# Side chains at the interface of a minibinder and a peptidase inhibitor family I36 protein

Target: MPSRAAAWECDHGWFCAYDGPHGTQRLTAIYPSACGQIVNIGLEGKGDKMSSYWNRSDRAIWFLNWTGSTWDTLFVTGKYGHQYTVPSHADNKIDAIQLHCIP

Starting minibinder, 88 residues: DDDDDDDELDESDNEILNRIGNALAEFMKDLPPEDQKFVKSMMARVFYAAPSAEEALKEFKEAAKEQKNTDVAEKLLEIIEKVIKEEE

Co-folded model of the target and the binder:
Amino acid sequence: MPSRAAAWECDHGWFCAYDGPHGTQRLTAIYPSACGQIVNIGLEGKGDKMSSYWNRSDRAIWFLNWTGSTWDTLFVTGKYGHQYTVPSHADNKIDAIQLHCIP
Amino acid sequence: DDDDDDDELDESDNEILNRIGNALAEFMKDLPPEDQKFVKSMMARVFYAAPSAEEALKEFKEAAKEQKNTDVAEKLLEIIEKVIKEEE
Repeated sequence: MPSRAAAWECDHGWFCAYDGPHGTQRLTAIYPSACGQIVNIGLEGKGDKMSSYWNRSDRAIWFLNWTGSTWDTLFVTGKYGHQYTVPSHADNKIDAIQLHCIP
Repeated sequence: DDDDDDDELDESDNEILNRIGNALAEFMKDLPPEDQKFVKSMMARVFYAAPSAEEALKEFKEAAKEQKNTDVAEKLLEIIEKVIKEEE
């Protein structure tokens, strides 16, 4: 199977994060459940690795860094947003995401 | 109905909305906690509802008119309008 066929693996309705840029080497796929749910990807040994993402969910996504005591917001993307490479200030710093519900 | 199978933004809207998100995250960094909560609630309302940068700006303008914290709301609108103008 060609390596390009593996890029941007993400089912409709999911948020998907990748270790590589341009949707390569998927780290995690998260299906939203609770409103305001925080998923800590650092606990799975995957923190600081996100280089790209594709949000196929209808949730706004908050990208969070753990400061040692609080969650610091690095950036936010809206529903259906994606980035080929995360912003440089967030590269290798994203420990968690928060998935916001539609009011 | 429309956009039912589209879970992708137009590339220009995607870029603009991501730039707005970045700029607002940076803006709220040094704000007091209460003002940070205000900015977060505005972003959640707008980014959740708006399918485009144009609609996001429209939603921000309406929300800003309703809010008690007018000074921060005006600064948010300036940031958003600046980002949108730069992306023409």

The target, a peptidase inhibitor family I36 protein, offers a strand running from T73 to T77, followed by a loop bearing Y80, H82 and Y84. The binder's helix 1 lies along these features, its helix 2 reaches target W62, V76 and I102, and its acidic N-terminal loop sits near target W54 and Y80.

All structures here are computed, and every verdict on binding is a prediction from a modelled interface, not a measurement. Each design modifies the incumbent, meaning the best binder so far.

## Helix 1 and the H82 loop

The first design carries N22I in helix 1, where the asparagine only grazes target F75 and P87. Predicted binding is improved, and I22 is carried forward. The isoleucine packs against target P87 and H89, probably because a branched hydrocarbon suits these rings better than a polar amide does.

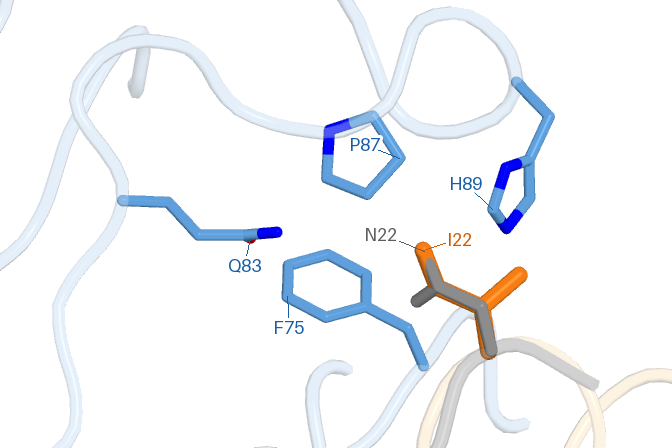
N22I beside target F75, P87 and H89, with the old side chain gray, the new one orange and target residues blue. Each close-up shows one of several predicted models, with close polar atoms joined by dashes; the text follows the consensus of the predictions, so the two can differ.

E11D/N14V alters the start of helix 1. E11 hydrogen-bonds to target H82 and Y84, while N14 rests on H82 and hydrogen-bonds to its backbone. The design ranks worse and is dropped. D11 keeps the H82 bond but not the Y84 one, and V14 packs on target G81, H82 and Y84 with no polar group to offer. Either lost bond could be responsible.

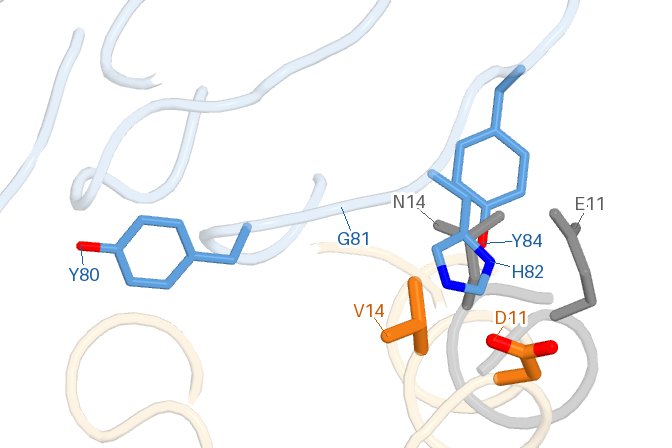
E11D/N14V with target Y80, G81, H82 and Y84.

N18D/R45I touches both helices. N18 hydrogen-bonds to target Y53, T77 and the H82 backbone and packs on Q83, whereas R45 just brushes target I102. Computed binding goes down sharply, with no reliable docked arrangement. Aspartate lacks the amide's hydrogen-bond donor and brings a charge, a plausible cause, though R45I may contribute.

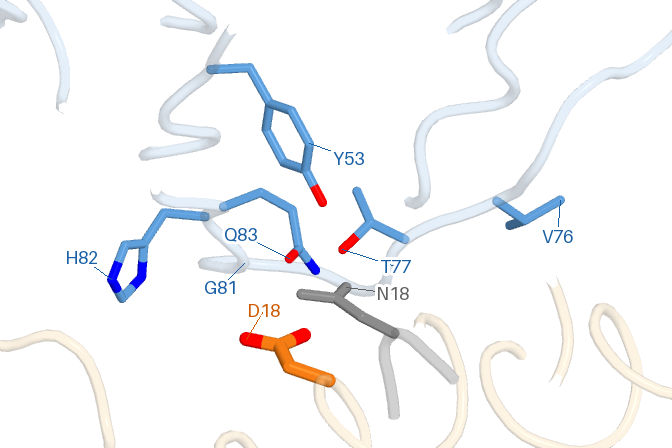
N18D among target Y53, T77, H82 and Q83.

## Helix 2 and the N-terminal loop

A44Q/Y48K changes helix 2, where A44 sits against target H100, and Y48 contacts target D58 and I102 while its backbone hydrogen-bonds to K79. The pair is predicted to be strongly deleterious, and the binder cannot be placed with confidence. Glutamine might crowd the interface, or lysine might be repelled by target K79; this design cannot separate the two.

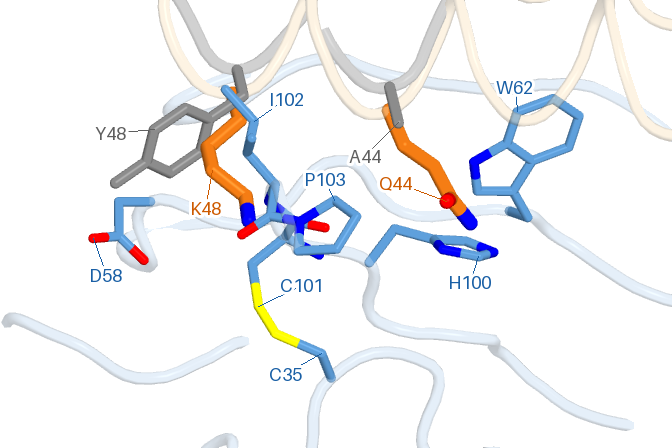
A44Q/Y48K overlaid on the incumbent's pose, near target D58, W62, H100 and I102.

D6E lengthens a loop residue that hardly reaches target Y80. Predicted binding is unchanged, so D6 stays. The glutamate is equally peripheral and carries the same charge, which probably explains the indifference.

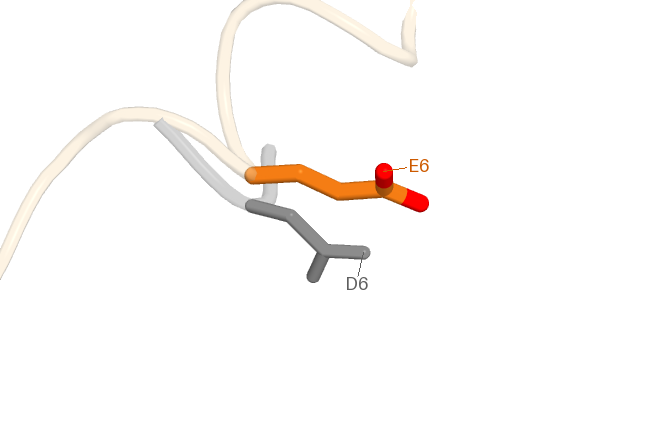
D6E, with no target residue near enough to draw.

Back in helix 1, N14S shortens the side chain that bonds to the target's H82 backbone. It is predicted to weaken binding. The pose shifts, and serine settles against target Y84 instead. As with valine, the backbone bond is gone, suggesting that asparagine's reach matters as well as its polarity.

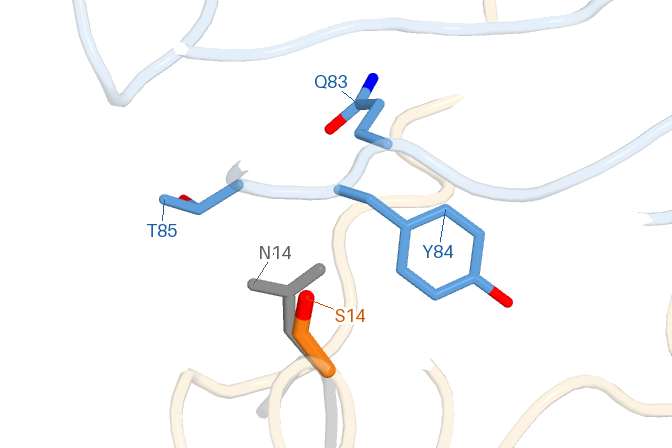
N14S near target Q83, Y84 and T85, with the old binder overlaid on the new pose.

L9Q/M28Q replaces the loop leucine lying on target Y80 and the helix 1 methionine lying on target W62. This design ranks far worse and yields no trustworthy pose. Both substitutions put a polar amide where a hydrophobic group covered an aromatic ring, so either could be costly.

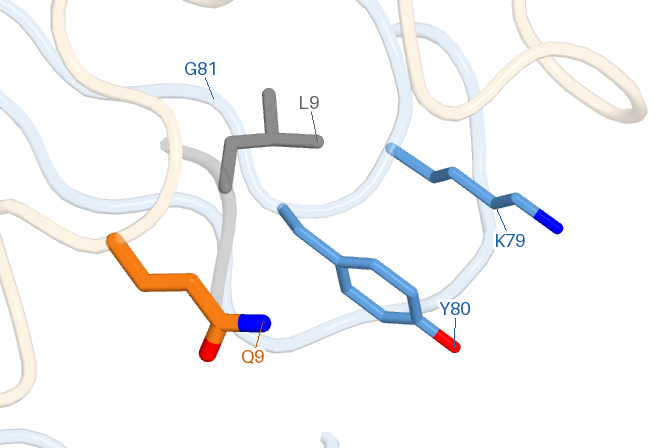
L9Q overlaid on the incumbent's pose, beside target K79, Y80 and G81.

L9Y offers target Y80 an aromatic partner in place of that same leucine. Predicted binding is greatly reduced, and the docking becomes uncertain. A rigid, hydroxyl-bearing ring may fit poorly where a smaller aliphatic group sat.

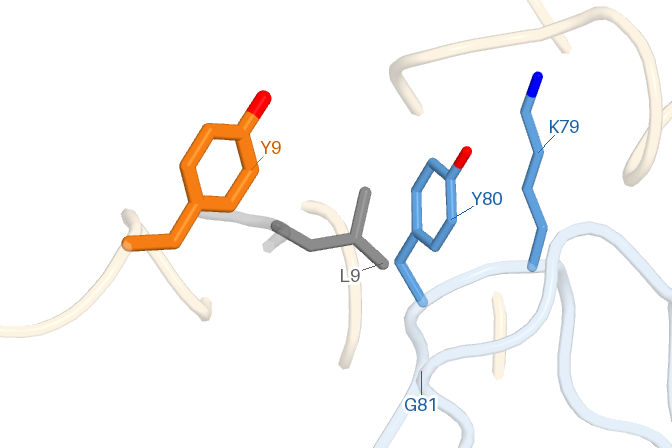
L9Y overlaid on the incumbent's pose, next to target K79, Y80 and G81.

E8G removes a side chain that only skims target W54 and Y80. Computed binding falls steeply, leaving no dependable pose. Such light contacts do not explain this, although glycine might make the loop too flexible to hold its neighbour L9 in place.

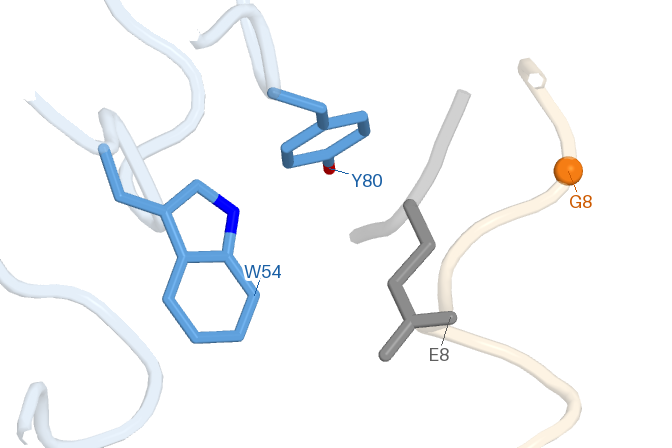
E8G overlaid on the incumbent's pose, with target W54 and Y80.

D3P lies near the binder's N-terminus, where the aspartate has no consistent partner. It is predicted to be beneficial and joins I22 in the incumbent. Proline packs among target W8, W54 and H82, and its neighbours engage too: binder D2 meets W8, D6 meets W54, and D4 hydrogen-bonds to Y84. Binder D7 gives up target H12 and its salt bridge to R56. Proline's ring suits aromatic faces and restricts the backbone, which likely outweighs that loss.

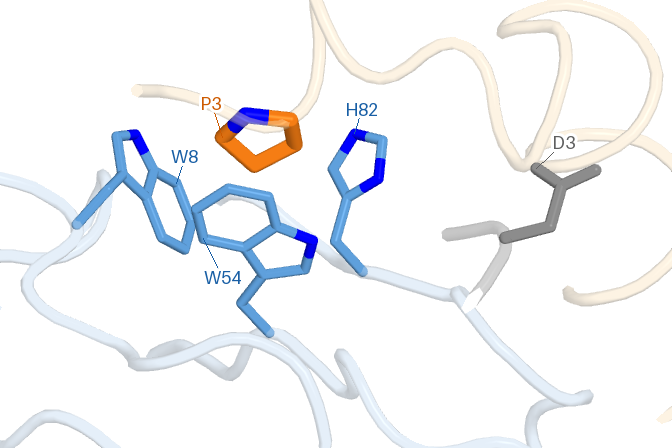
D3P among target W8, W54 and H82, with the old binder overlaid on the new pose.

## Along the target's strand and neighbouring loops

A25F/Y48H replaces the helix 1 alanine touching target T73 and the tyrosine whose backbone bonds to target K79. The pair is predicted to weaken binding greatly. F25 reaches target L74 and H89, while H48 keeps the K79 bond, packs on A60, C101 and I102, and bonds to the I102 backbone. However, binder I22 loses target F75 and H89, and M28 loses T73. Phenylalanine may displace its neighbours, but histidine cannot be cleared of blame.

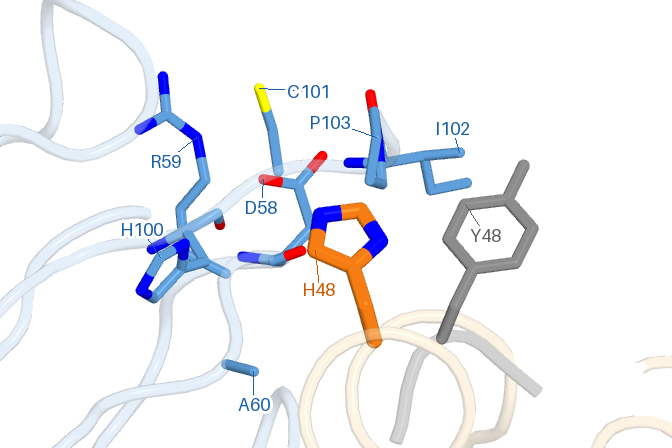
Y48H near target A60, C101 and I102.

L9F again replaces the leucine on target Y80, now with a ring lacking a hydroxyl. It ranks worse. Phenylalanine still packs on Y80, but binder E8 no longer does. Together with L9Y, this suggests that aromatic bulk fits less well than leucine.

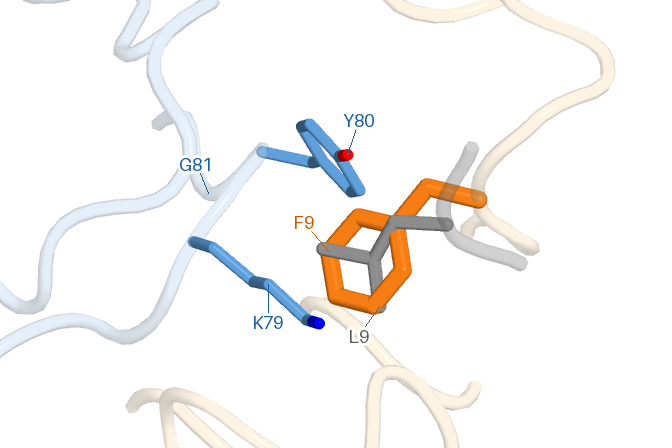
L9F beside target K79, Y80 and G81.

A25V modestly enlarges the alanine facing target T73. It is predicted to be neutral and is not adopted here. Valine touches both T73 and F75, but binder I22 loses F75 and M28 loses T73, so the packing seems merely redistributed.

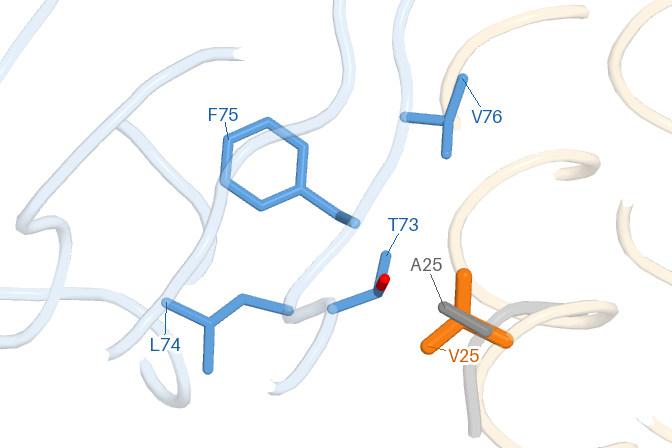
A25V against target T73, L74, F75 and V76.

N18K/A44M replaces the asparagine bonded to target T77 and the H82 backbone, along with an alanine that now just grazes target I102. Predicted binding is much reduced, with no credible pose. Like aspartate, lysine probably cannot reproduce the amide's bonding pattern, though the larger methionine is also a suspect.

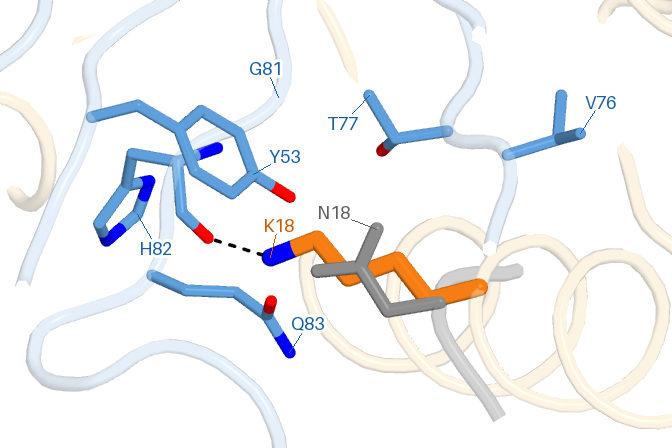
N18K among target Y53, T77, H82 and Q83.

A44T makes a smaller change to that alanine near target I102. Computed binding holds about level, and A44 stays. Threonine hydrogen-bonds to target W62 and packs on H100, while binder I22 loses target F75. There is evidently room for it, but new contacts do not guarantee a predicted gain.

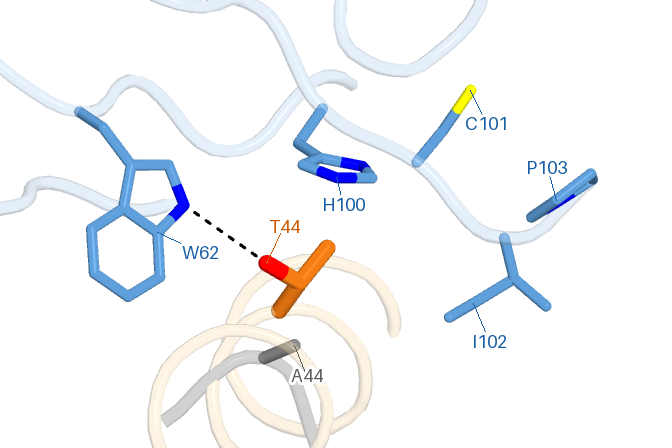
A44T near target W62, H100 and I102.

A25V/Y48E revisits the alanine on target T73 and the tyrosine bonded through its backbone to target K79. The pair is predicted to strengthen binding, and both substitutions enter the incumbent. V25 spans target T73, L74 and F75, while E48 keeps the K79 bond and packs on I102. Since A25V alone is neutral, Y48E probably supplies the gain, possibly with valine's help. Its negative charge may complement K79, although no salt bridge appears.

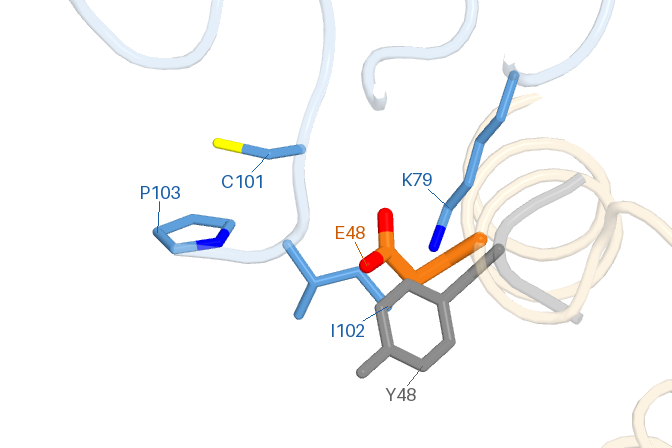
Y48E with target K79, C101 and I102.

N14R replaces an asparagine now hydrogen-bonded to both the side chain and backbone of target H82. The design ranks far worse and is dropped. Arginine packs on target G81 and H82 and keeps a bond to H82, but not to its backbone. Binder E11 and N18 also lose their H82 bonds, so the long side chain appears to disrupt a shared network.

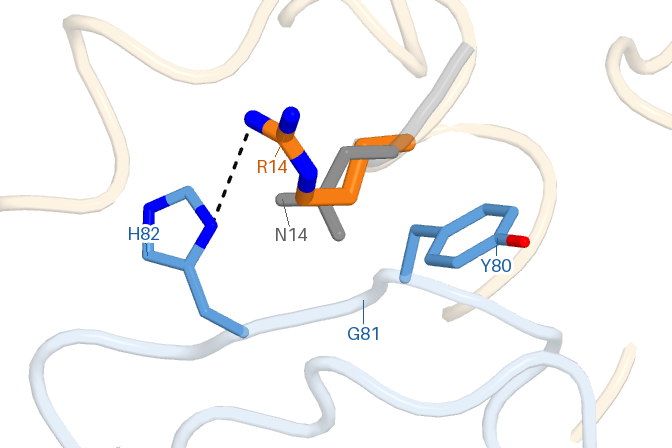
N14R beside target Y80, G81 and H82.

## The whole interface

The best design carries D3P/N22I/A25V/Y48E. It ranks far better than the start, and its interface is predicted with confidence.

Final sequence: DDPDDDDELDESDNEILNRIGIALVEFMKDLPPEDQKFVKSMMARVFEAAPSAEEALKEFKEAAKEQKNTDVAEKLLEIIEKVIKEEE

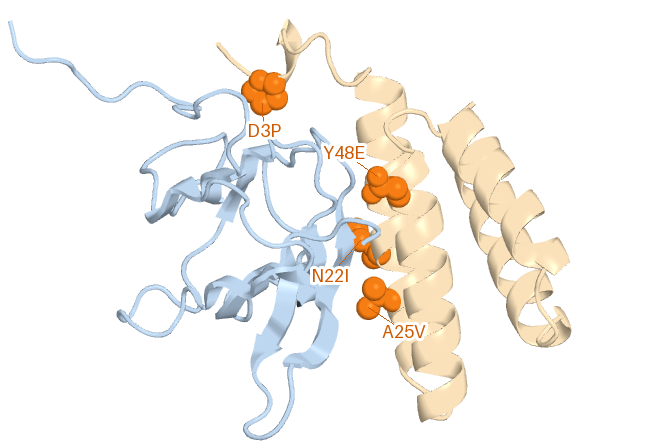
The final complex, with the target pale blue, the binder pale orange and side chains that differ from the start as orange spheres.

The predictions favor a precise polar centre around target H82 and T77, served by binder E11, N14 and N18. Asparagine at 14 beats every replacement tried, each of which loses the H82 backbone bond. Charged residues at 18 also look unpromising, though they are only tested in pairs.

Around that centre, the predictions favor compact hydrophobic groups: proline at binder position 3 for target W8 and W54, leucine at 9 for Y80, and isoleucine at 22 for P87 and H89. Small side chains are tolerated at 25 and 44, and glutamate looks preferable at 48, near target K79. Binder K40, M43 and F47 cover target W62 and V76 through G78, but are never varied.

Avoid glycine at binder position 8 and aromatics at 9. Be wary, on the weaker evidence of paired substitutions, of bulk at 25 or 44 and of lysine or histidine at 48.